The target is a bacterial VapC family toxin from a type II toxin-antitoxin system.

Target sequence: MKILLDTHLLIWAKTLPARLPQAAREAIVDELAAPYFSTVSIWEASIKFGLGRDDSSLVEPRRLRSVLLESGFEELDLSARHALAVSDLPLHHGDPFDRMLITQAKLEAMLFLTADKELAEYGDPVRLVG

Starting binder: MPRRSLREILESLSPEERAEFLLEHNEEDFRRYEEEGVSFDEFVEELPDYDEEEIVFRVLMFMMLIETYRAAKREGGRAAFIRLLMQ

Here is the predicted structure of the unmutated complex.
């Protein structure tokens, strides 16, 4: 089962594992699971790191990517197909990063794990874990 | 006639020229996005005529510019936008 994690879960998994919800932890370690991260999440981290926002969850993006790859996560690239399909997603909330991640998960048949209750309104493939 | 990609245009400009170019060519779209509720999806609907690498580049740039625009509004508008893009 392919699982795509939202950006905060990825950061928590590698920097603050005590904050990672138990359901997310169980999904990642399931031997039948194939955990993924998107280049969109790395881009989001890069933008927010470069802007210097005071968000204690932020991490240097190159370190985040390398640690995820070393831990066995697979990287999902952003394609034009993914980008163009975002307009098919219902307009529940406007954050372009979240909308792109959900779109990628739909097109790539992945379960999308998030702790953000607002994203549960999208339904499949979103799985609330927090 | 070759059509110059956004990447090629930006690479031909100095850092300050890039920031001014991006602001001038996107400021109304950012304002509409933040103030009138125009969705990111409407931006995407204008992309199908570009090749695949250009589509991806433009989407990633827009996502970056929107976050920079939001940050700039909290710090001082146009001058802050230019400063943040030059970092």
């Amino acid at each position: 089962m392919k699982i795509l994690l939202d950006t905060h879960l990825l950061i928590w998994a590698k920097t603050l594992p005590a904050r990672l919800p138990q359901a997310a932890r169980e999904a990642i370690v399931d031997e039948l699971a194939a955990p993924y991260f998107s280049t969109v999440s790395i881009w989001e981290a890069s933008i927010k790191f470069g802007l210097g926002r005071d968000d204690s969850s932020l991490v240097e993006p190159r370190r985040l990517r390398s640690v995820l790859l070393e831990s066995g996560f697979e990287e999902l690239d952003l394609s034009a197909r993914h980008a163009l399909a975002v307009s098919d997603l219902p307009l529940h909330h406007g954050d372009p990063f979240d909308r792109m991640l959900i779109t990628q998960a739909k097109l790539e048949a992945m379960l999308f794990l998030t702790a953000d209750k607002e994203l549960a309104e999208y339904g499949d493939p979103v799985r609330l874990v927090g | 006639m070759p059509r110059r990609s956004l990447r090629e245009i930006l690479e031909s400009l100095s850092p300050e020229e890039r920031a001014e170019f991006l602001l001038e060519h996107n400021e109304e779209d950012f304002r509409r996005y933040e103030e009138e509720g125009v969705s990111f999806d409407e931006f995407v609907e204008e992309l199908p005529d570009y090749d695949e690498e250009e589509i991806v580049f433009r989407v990633l740039m827009f996502m970056m510019l929107i976050e920079t625009y939001r940050a700039a509004k909290r710090e001082g508008g146009r001058a802050a936008f230019i400063r943040l893009l030059m970092q």

All structures and outcomes here are computed predictions, and none has been confirmed by experiment.

## Round 1

Good or bad for binding: changing the binder's Y to R at position 33, D to K at 41, V to F at 56 and E to F at 67?

Result: Very bad, as predicted, so the starting design remains the running best. The variant cannot be placed reliably on the target. Binder D41 originally forms a salt bridge with target R99, which lysine would probably repel, and binder Y33 hydrogen-bonds to the backbone of target G94.

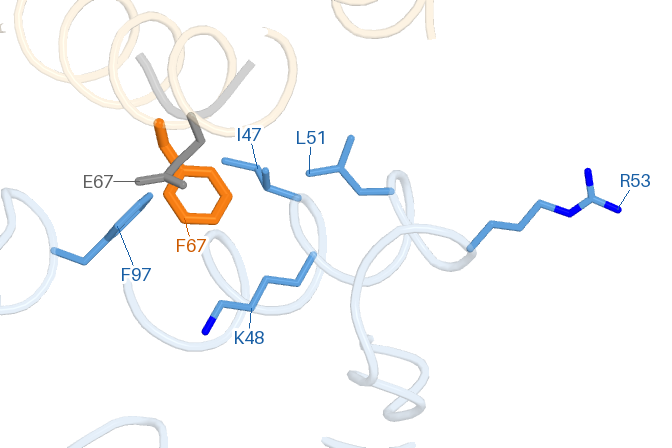
E to F at position 67, with the old side chain gray, the new one orange and target I47, L51 and F97 blue. The close-ups each come from a single predicted structure, whose polar contacts are dashed; the text goes by what most predictions agree on, which may be fewer bonds.

## Round 2

What would you expect L to F at position 60 and E to D at 67 to do to binding?

Result: Probably weaken it greatly. No dependable complex emerges. In the running best, these fourth-helix residues lie against target W43 and L78, and I47 and F97, respectively. A rigid ring and a shorter acid may fit those hydrophobic surfaces poorly.

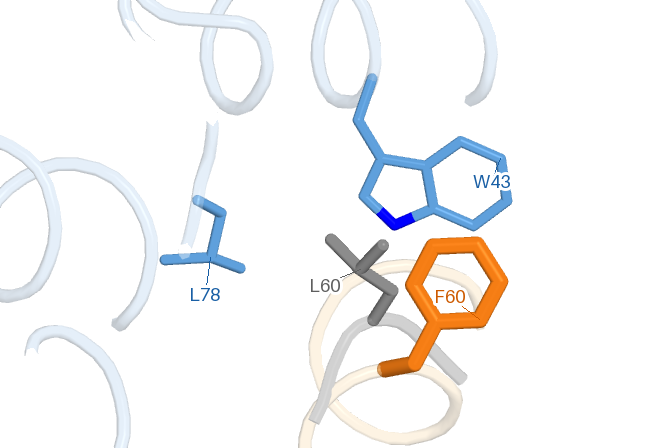
L to F at position 60, overlaid on the earlier pose beside target W43 and L78.

## Round 3

Would E to R at position 45 and M to R at 64 be a step backward?

Result: No, a predicted step forward, and both replacements enter the running best. Binder R64 keeps methionine's contacts with target W43 and I47, plausibly through its long hydrocarbon stem. Position 45, in the third helix, gives up a faint touch on target S87. These contacts do not explain the gain.

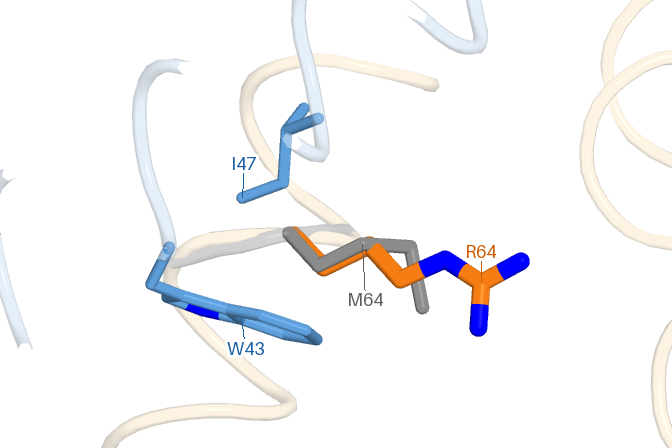
M to R at position 64, beside target W43 and I47.

## Round 4

Good or bad for binding: L to I at position 60 and E to Q at 67?

Result: Very bad, according to the prediction, which leaves the binder's placement uncertain. Both changes look mild, but isoleucine branches nearer the backbone, where binder L60 hydrogen-bonds to target W43, and glutamine removes a charge. Either could matter.

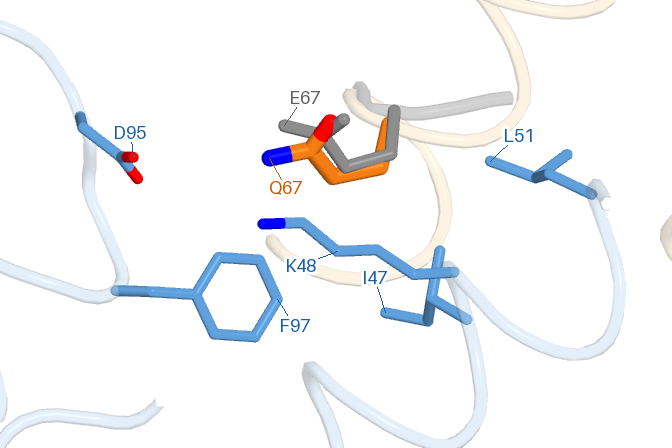
E to Q at position 67, near target I47, K48, D95 and F97.

## Round 5

How would you expect binding to respond to D to L at position 41, E to M at 52, I to L at 55 and L to Y at 60?

Result: It is predicted to weaken sharply, with no trustworthy pose. Leucine cannot keep the salt bridge to target R99, and tyrosine may crowd target W43. The other replacements alter side chains that cover target A80 and L84.

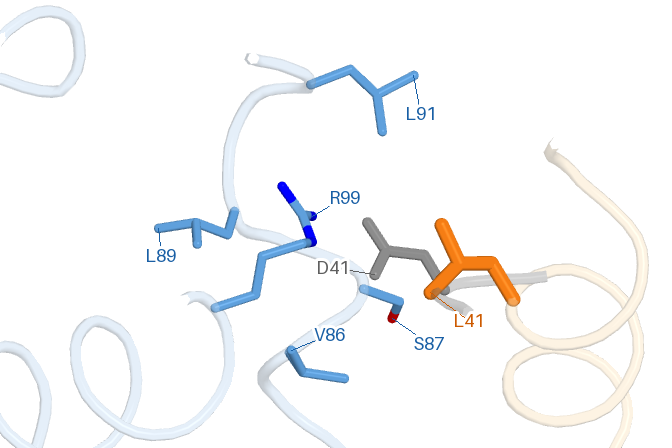
D to L at position 41, overlaid on the earlier pose near target S87 and R99.

## Round 6

Would R to G at position 45, E to P at 67, R to P at 70 and Q to E at 87 set this binder back?

Result: Yes, predicted binding worsens greatly. Binder P67 still meets target I47 and F97, but binder A71 and L84 both lose target L51. Proline lacks the backbone hydrogen a helix needs, so distortion of the fourth helix is a plausible cause.

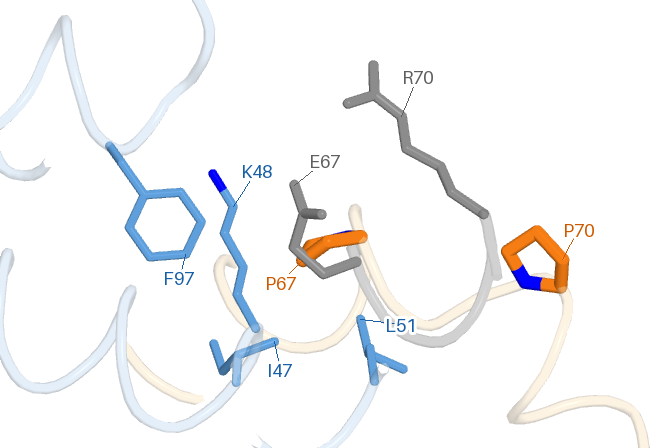
E to P at position 67 and R to P at 70, near target I47, L51 and F97.

## Round 7

Good or bad for binding: F to Y at position 40, E to H at 52, L to Y at 60 and E to G at 67?

Result: Predicted to be very bad, and the new contacts are uncertain. Binder F40 rests against target V86 and P96, a nonpolar patch that may not suit a hydroxyl. Glycine also removes the side chain covering target I47 and F97.

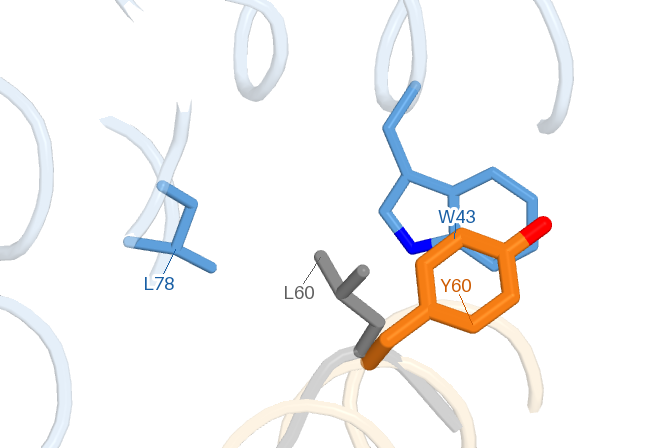
L to Y at position 60, overlaid on the earlier pose beside target W43 and L78.

## Round 8

What, if anything, should F to L at position 40 and V to R at 56 do to binding?

Result: Probably weaken it a great deal. Binder L40 still reaches target V86 and P96. Position 56 trades contact with target S79 and A80 for packing and a backbone hydrogen bond at target L78. That bond may not repay the loss of valine's compact fit or phenylalanine's broad ring.

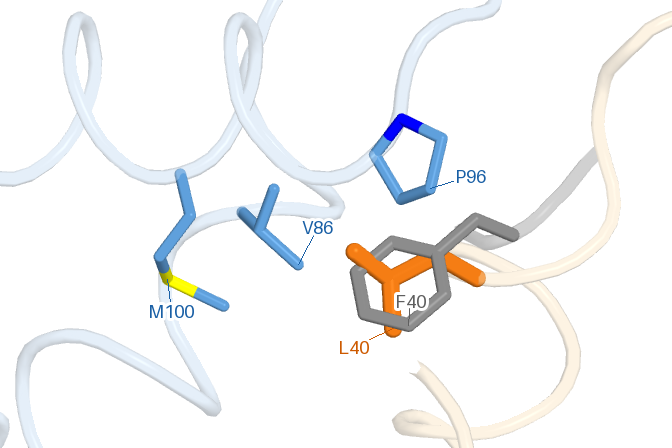
F to L at position 40, beside target V86, P96 and M100.

## Round 9

Would E to L at position 52 and L to A at 84 be a step backward?

Result: Yes, modelled binding is far worse, and no convincing complex forms. In the running best, binder E52 touches target A80, while binder L84, in the fifth helix, meets target L51. Alanine may be too short to reach.

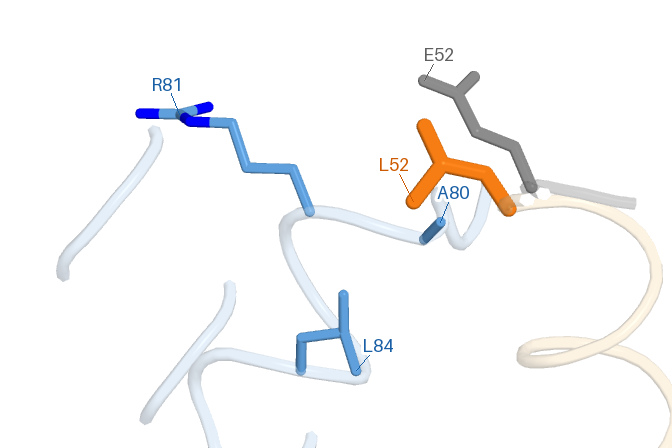
E to L at position 52, overlaid on the earlier pose near target A80, R81 and L84.

## Round 10

Good or bad for binding: V to A at position 56 and M to L at 63?

Result: Very bad in the prediction, with the pose left in doubt. Alanine offers target S79 and A80 less surface, and branched leucine may not follow flexible methionine in among target P96, F97 and M100.

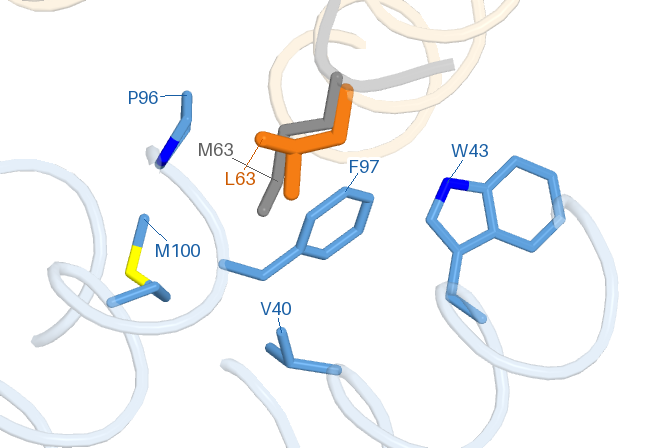
M to L at position 63, near target P96, F97 and M100.

## Round 11

What would you expect from M to W at position 63 and R to I at 64?

Result: Much weaker predicted binding. Tryptophan adds contacts with target V40 and L78, but position 64 loses target W43. Binder L60's hydrogen bond also disappears, as does the packing of binder V56 on target A80 and binder A71 on target L51. The bulky ring may gain locally while unseating the helix.

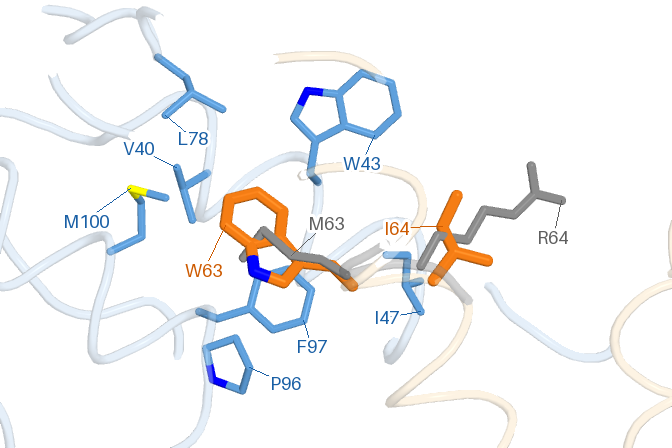
M to W at position 63 and R to I at 64, among target V40, W43, I47, L78 and F97.

## Round 12

Would M to L at position 63 and E to R at 67 be a setback?

Result: Yes, a large predicted one, without a reliable pose. Both original residues lean on target F97, so reshaping one while reversing the other's charge may disrupt a shared patch.

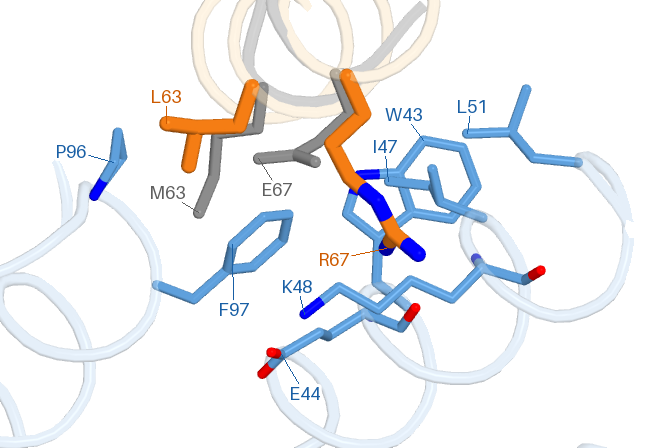
M to L at position 63 and E to R at 67, overlaid on the earlier pose near target I47, K48 and F97.

## Round 13

Good or bad for binding: I to D at position 55 and Q to E at 87?

Result: Computed to be very bad, with no clear placement. Binder I55 covers target A80 and L84, whereas binder Q87 only grazes target G50. Putting a charge against the nonpolar pair seems the likelier problem.

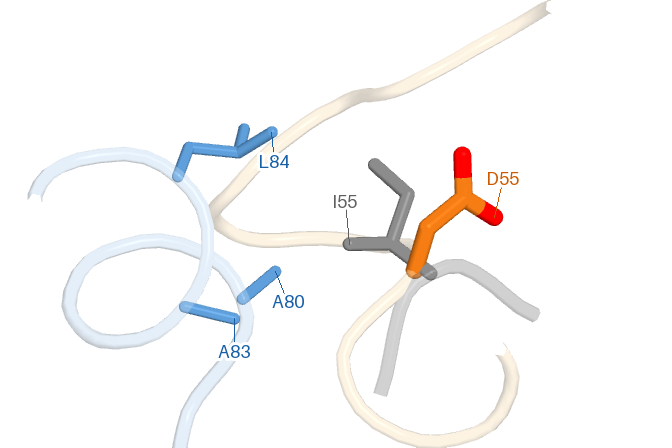
I to D at position 55, overlaid on the earlier pose beside target A80, A83 and L84.

## Round 14

How should S to N at position 39 and R to T at 64 affect binding?

Result: They probably weaken it severely. Binder N39, in a loop, picks up target L91, while binder T64 keeps target I47 but loses W43. Isoleucine shows the same loss, suggesting that position 64 needs length.

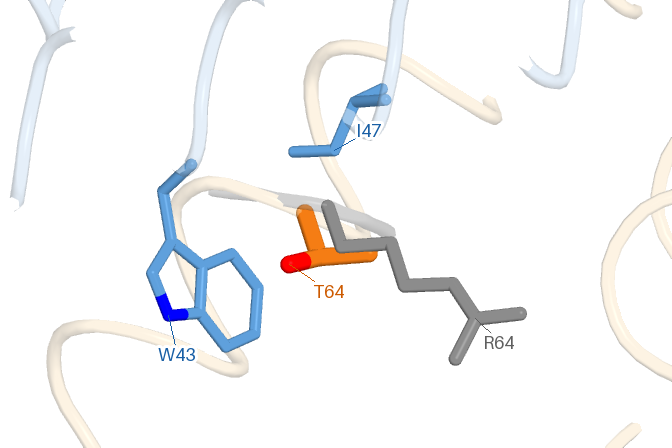
R to T at position 64, beside target W43 and I47.

## Round 15

Would S to D at position 14, F to L at 30, P to E at 48 and E to R at 75 be a step backward?

Result: No, a large predicted step forward, and all four join the running best. Binder R75, in the fourth helix, gains a hydrogen bond to the backbone of target L51. Binder E48 brushes target L84 and may steady the third helix by replacing proline. Positions 14 and 30 make no lasting contact. Elsewhere, target V86 passes from binder F40 to D41, and binder V59 loses target A83. The new bond may help, but no replacement is tested alone.

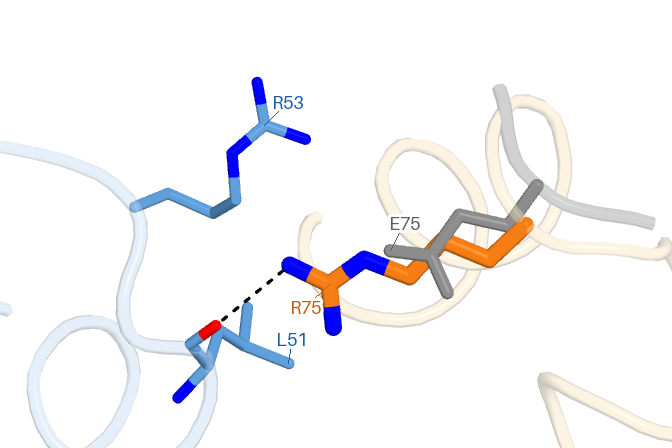
E to R at position 75, near target L51 and R53.

## Round 16

Good or bad for binding: F to L at position 40, E to R at 52, I to H at 55 and T to N at 68?

Result: Very bad, by prediction, and the complex is uncertain. Leucine shrinks the side chain facing target P96 and M100, while histidine brings polarity to target A80 and L84. Both may spoil hydrophobic packing.

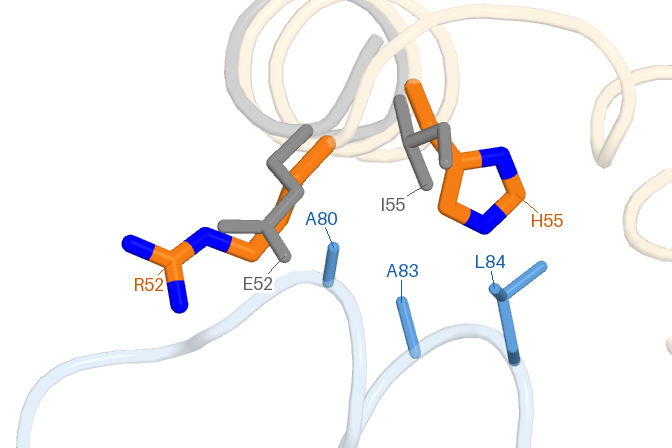
E to R at position 52 and I to H at 55, overlaid on the earlier pose near target A80 and L84.

## Round 17

What would you expect from E to D at position 52, V to I at 56, M to D at 63 and E to S at 67?

Result: Far weaker modelled binding, with no credible pose. Aspartate at 63 puts a charge where methionine meets target P96 and F97, and serine may be too small to cover target I47.

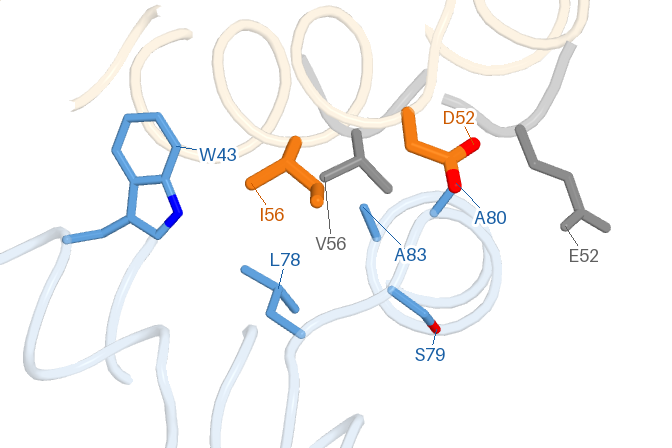
V to I at position 56 and E to D at 52, near target L78, S79 and A80.

## Round 18

Would A to E at position 79 and L to M at 85 set this binder back?

Result: No, the prediction is more like standing still, and neither is kept. These fifth-helix positions make no steady target contact before or after. Binder F40 gains target V86, and binder M63 gains target W43 and M100, without evident benefit.

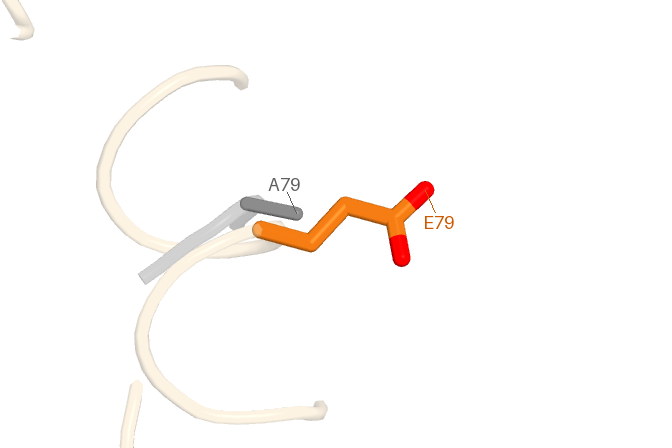
A to E at position 79, with no target residue close enough to draw.

## Round 19

Good or bad for binding: F to P at position 40, V to I at 56, I to Q at 66 and R to H at 74?

Result: Predicted to be very bad, and the binder sits differently. Position 40 loses target P96 and M100, position 56 exchanges target A80 for W43, and position 66 no longer grazes target P96. Histidine removes a like-charge pairing with target R53, but any relief seems outweighed.

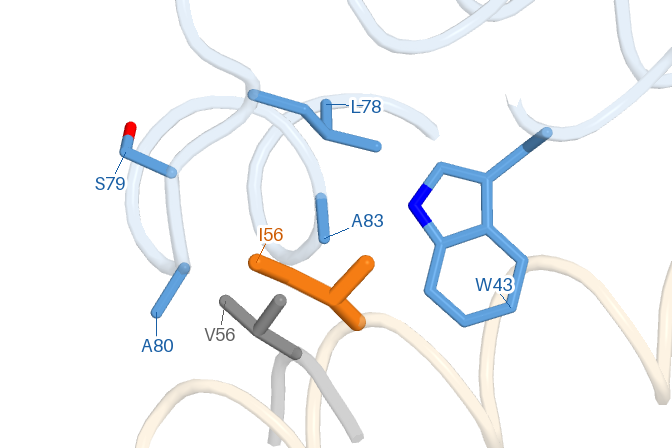
V to I at position 56, near target W43, L78, S79 and A80.

## What the predictions favor

The best design overall comes from round 15 and also carries both replacements from round 3.

Final binder: MPRRSLREILESLDPEERAEFLLEHNEEDLRRYEEEGVSFDEFVRELEDYDEEEIVFRVLMFMRLIETYRAAKRRGGRAAFIRLLMQ

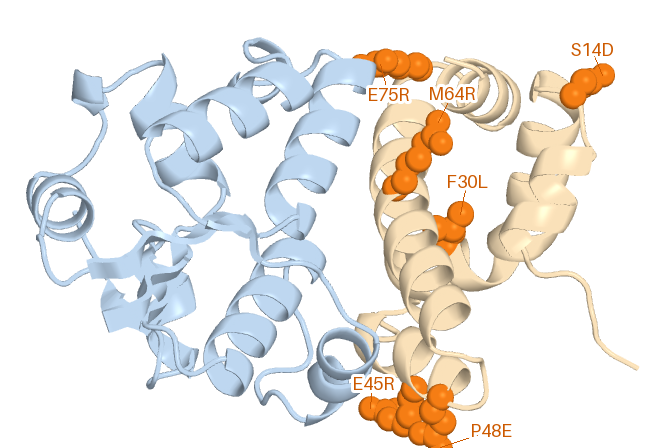
The whole final complex, with the target pale blue, the binder pale orange and side chains that differ from the start as orange spheres.

The predictions favor a closely fitted, largely hydrophobic face on the binder's fourth helix: I55 and V56 around target A80, L60 against target W43 and L78, and flexible M63 against target P96 and F97. They also favor a long side chain at 64 to reach target W43, and glutamate at 67 despite nearby target D95.

On the third helix, they favor aromatic F40 against target P96 and M100, and acidic D41 paired with target R99. Around target L51, the best design offers nonpolar A71 and L84 and a hydrogen-bond donor, R75.

The predictions disfavor prolines in the contact helices, short side chains at 64, acids at 55 or 63, and even modest reshaping at 56, 60, 63 or 67. Because every round combines replacements, these preferences for individual positions remain inferences.